Researcher: The target is holo-[acyl-carrier-protein] synthase from an unclassified Candidatus Omnitrophota organism: MVIGVGVDIVKVVRVKKIVEEWGDVFLNRIFSKEELDSFYRGKIYYQQIAGRFAAKEAIMKAIPQRYGIWFKDIIILHHPDGAPYCKFTKDIEIEIFISITHIEEYAIACVVAQKGS

The starting design is a 93-residue minibinder: MEELYRMLDSVEDRQDLIIIAVTISEEIDEAEPEEVTEEVARELIERMESLVDRFLSGEAAERMRKILEEVAKAPNLKEALKEAFRALYRLAQ

Co-folded model of the target and the binder:
Amino acid sequence: MVIGVGVDIVKVVRVKKIVEEWGDVFLNRIFSKEELDSFYRGKIYYQQIAGRFAAKEAIMKAIPQRYGIWFKDIIILHHPDGAPYCKFTKDIEIEIFISITHIEEYAIACVVAQKGS
Amino acid sequence: MEELYRMLDSVEDRQDLIIIAVTISEEIDEAEPEEVTEEVARELIERMESLVDRFLSGEAAERMRKILEEVAKAPNLKEALKEAFRALYRLAQ
């Protein structure tokens, strides 16, 4: 049963500004080490970060607040084929389906949240 | 803690506010309770009040102002400030 839908858009330039000024603080508080290790350095570095942040925001919008999920509880990674997926740091019976896209200026994430079974 | 003041002072638009509010909420959550003094709380509250005036309006602003008033009186400043930044994130959406 679908329990929520979330969408979010992030300006890449805002993420770049914050990473350049507050990198360690921002990155270490929002992303797990596992996520940080997965970012590829290069041309789309800030777009990747913006996309993952947008995905976390979209998940926050898709899941009712009563579940008590916050940014630190969400880990977003990619399968070998490049498809994003979510796992939670705590046990929760919610399935998350994610799509992330970006261009130079913006990253967008769309999320569907479902209850198991 | 002075880094948090500089982060709040650097906010230029609503997306800055959203990203920084989430980040500071987590910084406060990770801090030792002894680091969140009454002085730190005053400095953070003043900056949040300014951001509310600049970026929020209507019921969102009223609700946020009420939350900030309660933080000043809270028995657990660390927990109250963490939750206030999370509220700021949600109300700035």
């Amino acid at each position: 049963m679908v329990i929520g839908v979330g969408v979010d858009i992030v300006k890449v330039v805002r993420v770049k500004k914050i990473v350049e000024e507050w990198g360690d603080v921002f990155l270490n508080r929002i992303f797990s080490k596992e996520e940080l290790d997965s970012f590829y350095r290069g041309k789309i570095y800030y777009q990747q970060i913006a996309g993952r942040f947008a995905a976390k925001e979209a998940i926050m919008k898709a899941i009712p607040q009563r579940y008590g999920i916050w940014f630190k509880d969400i880990i977003i990674l990619h399968h070998p084929d490049g498809a994003p997926y979510c796992k939670f740091t705590k046990d929760i019976e919610i399935e998350i389906f994610i799509s992330i896209t970006h261009i130079e200026e913006y990253a967008i994430a769309c999320v569907v949240a479902q209850k198991g079974s | 803690m002075e880094e948090l003041y500089r982060m709040l002072d650097s906010v230029e638009d609503r997306q800055d506010l959203i990203i920084i509010a989430v980040t500071i909420s987590e910084e406060i959550d990770e801090a030792e309770p002894e680091e969140v003094t009454e002085e730190v709380a005053r400095e953070l509250i003043e900056r949040m009040e300014s951001l509310v005036d600049r970026f929020l309006s209507g019921e969102a602003a009223e609700r946020m102002r009420k939350i900030l008033e309660e933080v000043a009186k809270a028995p657990n400043l660390k927990e109250a400030l963490k939750e206030a930044f999370r509220a700021l994130y949600r109300l700035a959406q």

How does it sit?

Modeller: All structures and outcomes here are computed, with none confirmed by experiment. The binder's second helix lays Ile19, Val22 and Thr23 across a hydrophobic patch including target Phe26, Phe53 and Trp70, while its acidic residues meet target Arg14, Lys17 and Arg29. Its first helix covers target Trp22, and its fifth reaches target Glu57 and Trp70.

Researcher: Would swapping the starting design for the p.Val22Pro and p.Tyr89Trp variant improve our hit?

Modeller: Yes, a predicted improvement, making this the parent sequence. Binder Trp89 keeps tyrosine's hydrogen bond to target Glu57 and adds contact with target Met60, while binder Pro22 stays against target Trp70 and Phe71. The larger ring may fill space better, but neither change is isolated.

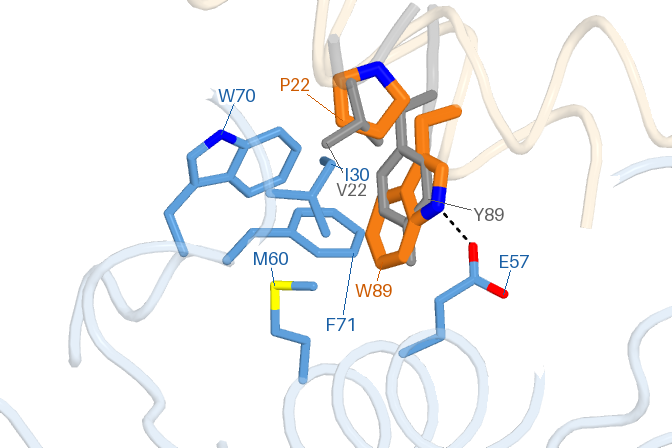
Changes p.Tyr89Trp and p.Val22Pro, old side chains gray and new orange, with target Ile30, Glu57, Met60, Trp70 and Phe71 in blue. Each close-up shows one of several predicted models, with close polar atoms joined by dashes; the text follows the consensus of the predictions, so the two can differ.

Researcher: Any binding penalty from p.Gln15Trp with p.Arg90His?

Modeller: Yes, a large predicted penalty. Binder Gln15 hydrogen-bonds to the backbone of target Ile9 and Lys11. Tryptophan loses both bonds, probably outweighing the one binder His90 gains with target Gln65.

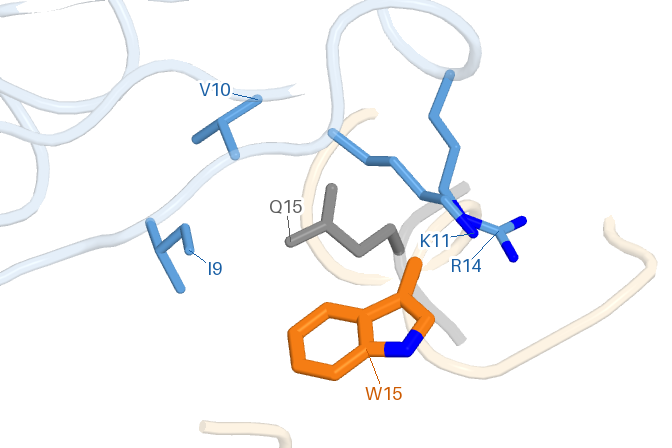
Change p.Gln15Trp beside target Ile9, Val10, Lys11 and Arg14.

Researcher: Does the p.Glu3Leu and p.Glu12Met variant show enhanced affinity over the parent sequence?

Modeller: No, predicted affinity is diminished. Binder Leu3 adds contact with target Val25, but methionine in the binder's loop forfeits Glu12's salt bridge to target Arg14, which may matter more.

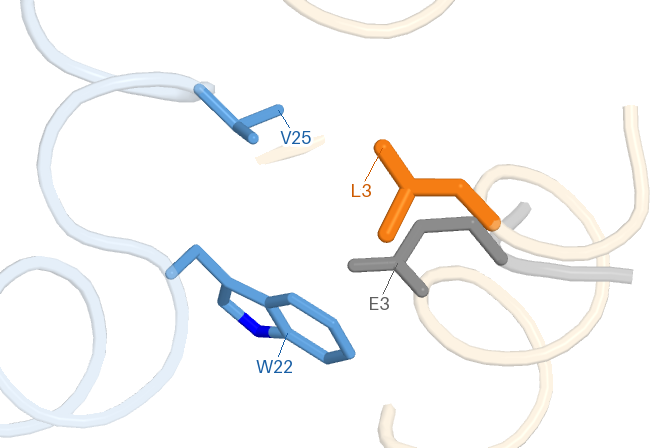
Change p.Glu3Leu beside target Trp22 and Val25.

Researcher: Explain whether p.Glu3Ile with p.Met7Trp gains or loses affinity.

Modeller: It loses a great deal of predicted affinity. Both first-helix positions still touch target Trp22, and the tryptophan also reaches target Val25, so the contacts don't explain the drop.

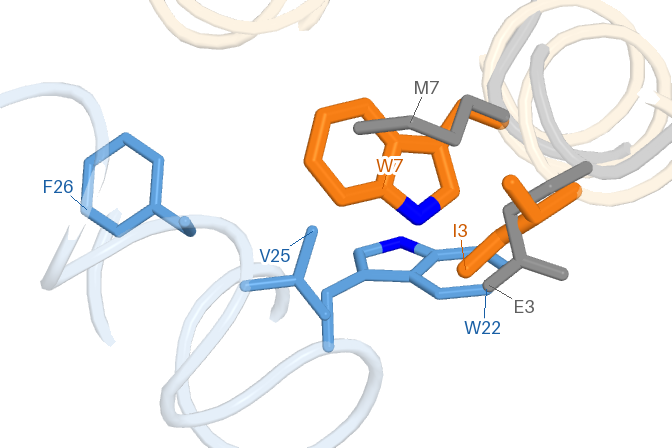
Changes p.Met7Trp and p.Glu3Ile near target Trp22, Val25 and Phe26.

Researcher: In the model, do p.Glu3Gln and p.Gln93Asn tighten or loosen the complex?

Modeller: Neither; modelled binding is about the same, and the parent sequence stays. Binder Gln3 still meets target Trp22. The binder's shorter terminal Asn93 holds target Glu57 but releases target Lys61, suggesting that contact is dispensable.

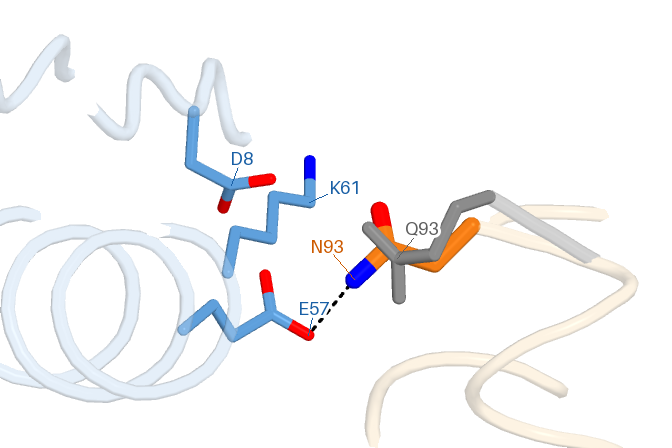
Change p.Gln93Asn near target Asp8, Glu57 and Lys61.

Researcher: Would adopting p.Gln15Glu and p.Glu69Lys improve our hit?

Modeller: No, a predicted setback. Binder Glu15 gains salt bridges to target Lys11 and Arg14 but loses the backbone hydrogen bonds. Binder position 69 makes no steady contact, so the likelier cause is losing glutamine's amide, which both donates and accepts hydrogen bonds.

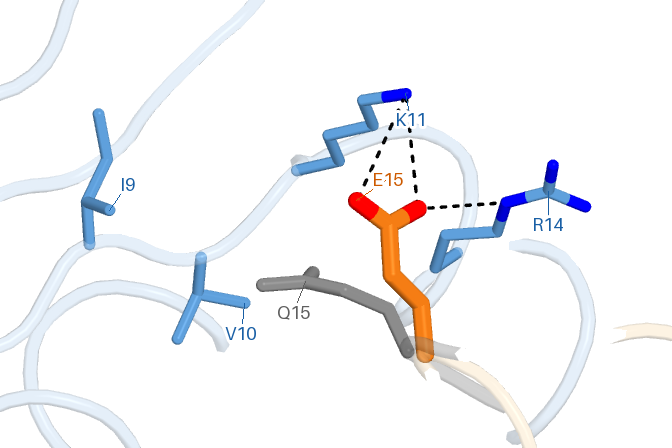
Change p.Gln15Glu beside target Ile9, Lys11 and Arg14.

Researcher: Any binding penalty from p.Met7Gln with p.Glu26Pro?

Modeller: Yes, a large one is predicted. Binder Gln7 gains a hydrogen bond to target Arg29, but binder position 26 loses its contact with that arginine and its hydrogen bond to target Trp70. Proline may also strain the helix here.

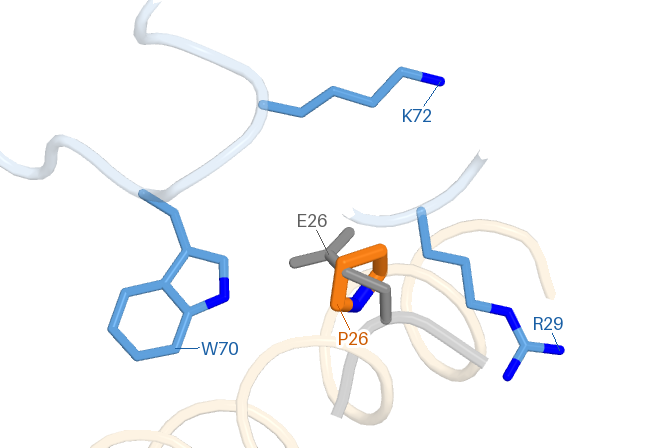
Change p.Glu26Pro near target Arg29, Trp70 and Lys72.

Researcher: Does p.Glu3Gln with p.Glu12Pro enhance affinity?

Modeller: No, computed affinity is diminished. Binder Gln3 only grazes target Trp22, and binder Pro12 cannot form the salt bridge to target Arg14. Since p.Glu3Gln appears in an earlier neutral trial, suspicion falls on the loop change.

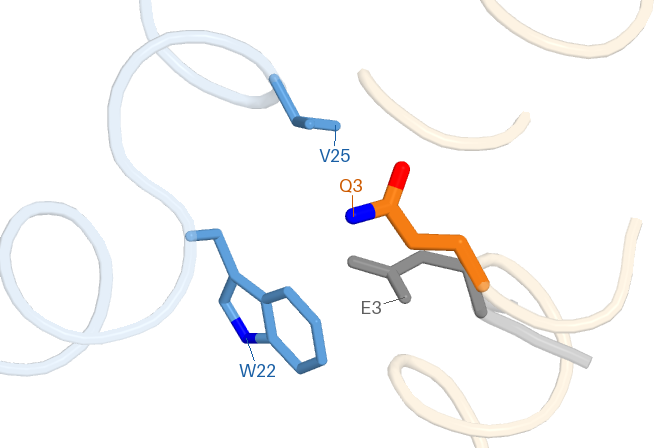
Change p.Glu3Gln beside target Trp22 and Val25.

Researcher: Does the p.Thr23Val and p.Arg86Gly variant gain or lose affinity?

Modeller: It loses predicted affinity. Binder Val23 adds contact with target Ile30, but binder Gly86 gives up most of arginine's packing against target Trp70. Glycine's flexibility may also weaken the fifth helix.

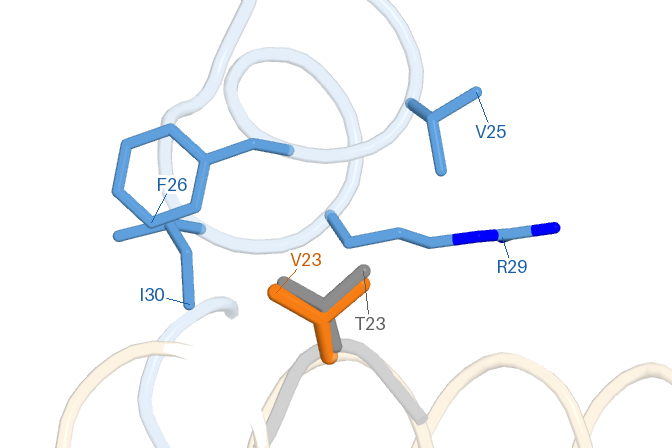
Change p.Thr23Val among target Val25, Phe26, Arg29 and Ile30.

Researcher: Do p.Ile18Arg and p.Ile19Leu tighten or loosen the modelled complex?

Modeller: They tighten it in the model, and both join the parent sequence. Binder Ile18 hardly reaches the target, whereas arginine forms salt bridges with target Asp8 and Glu57 and a hydrogen bond to target Ile9's backbone. Binder Leu19 keeps isoleucine's partners, so charge pairing is the likelier source of the gain.

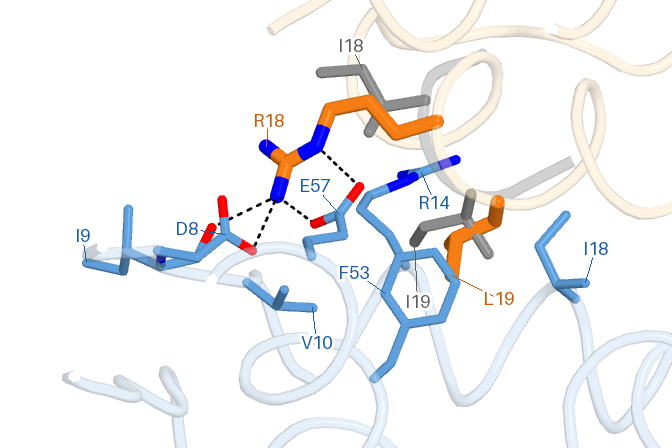
Changes p.Ile19Leu and p.Ile18Arg near target Asp8, Ile9, Phe53 and Glu57.

Researcher: Would switching to p.Leu19Met and p.Arg86Asn improve our hit?

Modeller: No, it's a predicted lateral move, and neither is kept. Binder Met19 touches the same largely hydrophobic patch, and binder Asn86 still rests on target Trp70, suggesting some latitude where packing survives.

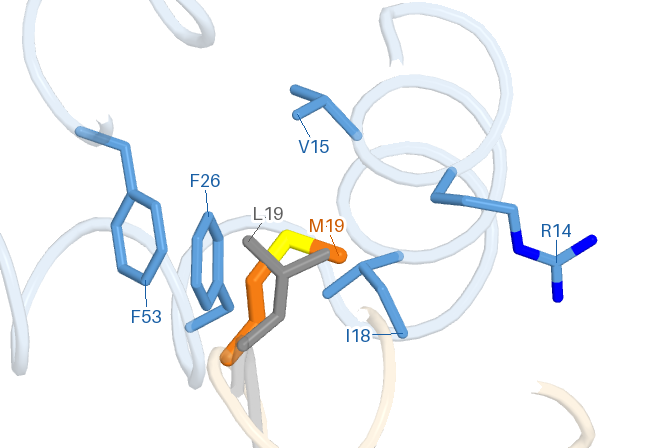
Change p.Leu19Met among target Val15, Ile18, Phe26 and Phe53.

Researcher: Any binding penalty from p.Thr23Val with p.Glu27Ile?

Modeller: None; it's a predicted bonus, and both are carried forward. Binder Val23 replaces a hydroxyl with a methyl and picks up the nonpolar target Phe26 and Ile30. Binder Ile27 lies against target Arg29, whose salt bridge passes from binder Glu27 to Glu30. Valine also features in a losing pair, so it guarantees nothing alone.

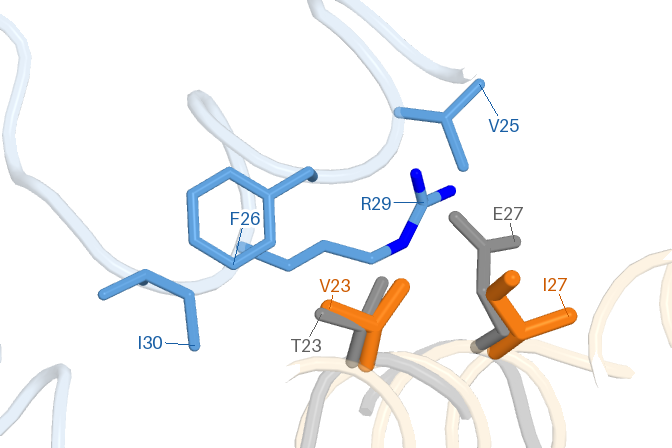
Changes p.Thr23Val and p.Glu27Ile beside target Val25, Phe26, Arg29 and Ile30.

Researcher: Does p.Arg18Ile with p.Glu26Ile show enhanced affinity over the parent sequence?

Modeller: No, predicted affinity is diminished. The salt bridges from binder Arg18 to target Asp8 and Glu57 vanish, as does binder Glu26's hydrogen bond to target Trp70. Either loss could be responsible.

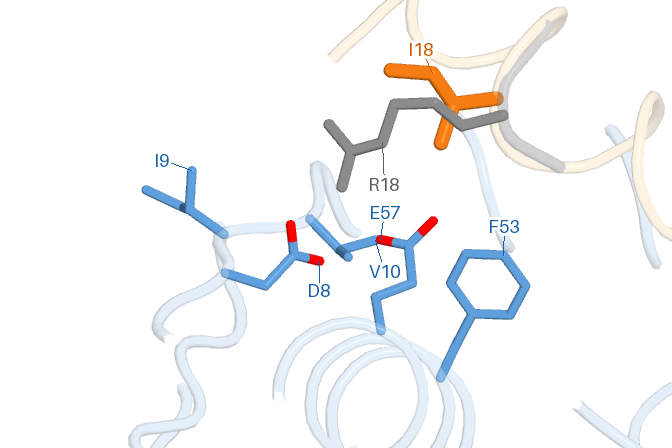
Change p.Arg18Ile near target Asp8, Ile9, Phe53 and Glu57.

Researcher: Explain whether p.Ile27Asp with p.Glu30Ile gains or loses affinity.

Modeller: It loses affinity in the prediction. The salt bridge to target Arg29 moves to binder Asp27, while binder Ile30 scarcely touches that arginine. Nonpolar packing at binder position 27, with the acid a turn later, seems to suit it better.

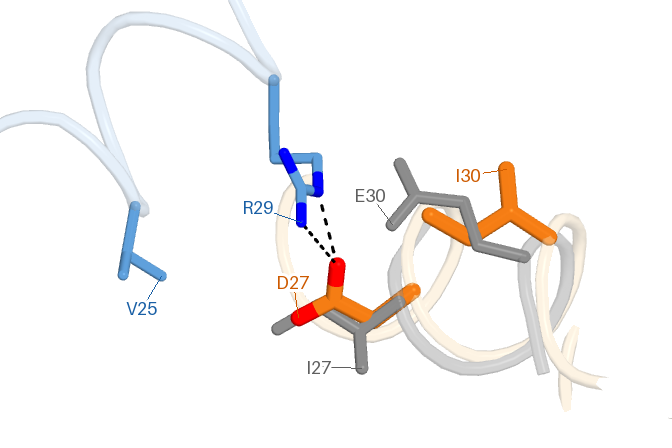
Changes p.Ile27Asp and p.Glu30Ile beside target Val25 and Arg29.

Researcher: In the model, do p.Glu12Trp and p.Pro22Met tighten or loosen the complex?

Modeller: They loosen the modelled complex greatly. Binder Met22 adds contact with target Ile30, but binder Trp12 loses the salt bridge to target Arg14. As in the other trials replacing binder Glu12, binder Ser10 and Gln15 each lose a hydrogen bond, suggesting that the glutamate steadies its neighbours.

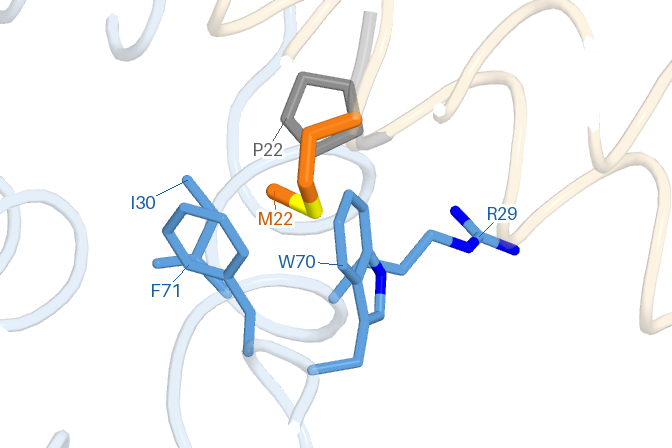
Change p.Pro22Met near target Ile30, Trp70 and Phe71.

Researcher: Would swapping the parent sequence for the p.Arg18Ile and p.Pro22Val variant improve our hit?

Modeller: No, a predicted setback. Binder Val22 regains target Ile30, but binder Ile18 cannot pair with target Asp8 and Glu57. Both trials removing the arginine fare worse, which supports its value without isolating it.

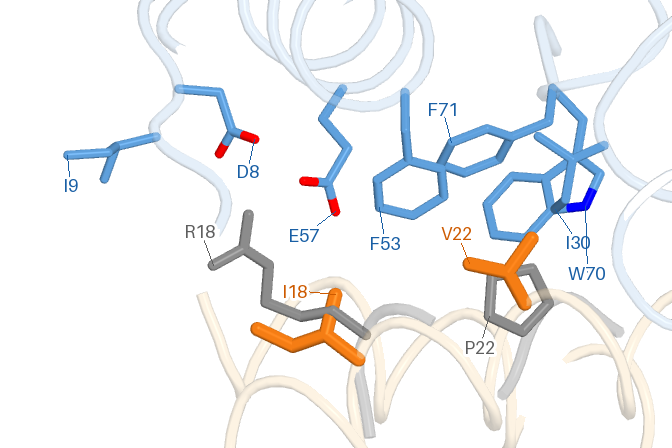
Changes p.Pro22Val and p.Arg18Ile near target Asp8, Ile30, Glu57 and Trp70.

Researcher: Which design comes out best?

Modeller: The one carrying p.Ile18Arg, p.Ile19Leu, p.Val22Pro, p.Thr23Val, p.Glu27Ile and p.Tyr89Trp. It is predicted to bind far better than the start, with a confidently modelled interface: MEELYRMLDSVEDRQDLRLIAPVISEIIDEAEPEEVTEEVARELIERMESLVDRFLSGEAAERMRKILEEVAKAPNLKEALKEAFRALWRLAQ

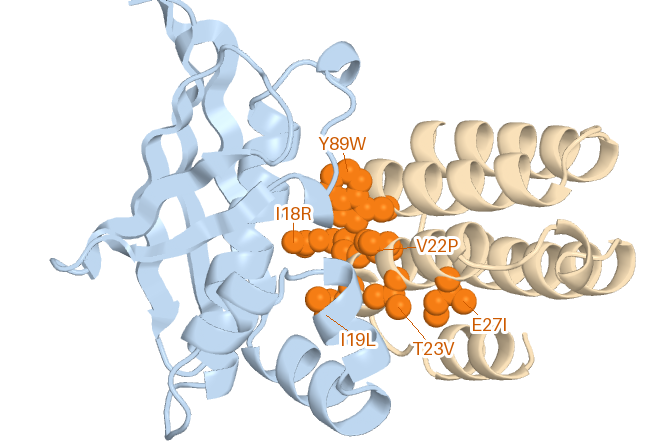
The final complex, target pale blue and binder pale orange, with side chains that differ from the start as orange spheres.

Researcher: What does this target want from a binder?

Modeller: The predictions favor a nonpolar centre: leucine or methionine at binder position 19 against target Phe26 and Phe53, binder Val23 alongside, and binder Pro22 and Trp89 against target Trp70 and Phe71. Around it, they favor specific polar partners: binder Glu12 for target Arg14, binder Gln15 for the target's strand backbone, binder Arg18 for target Asp8 and Glu57, and binder Glu26 for target Trp70. Binder Ile27 and Glu30 together suit target Arg29.

They disfavor designs that replace binder Glu12, Gln15, Arg18 or Glu26, swap binder Met7 for tryptophan or glutamine, or put glycine at binder position 86. Because the changes come in pairs, these individual preferences are inferences, but extra hydrophobic contact appears a poor trade for those polar anchors.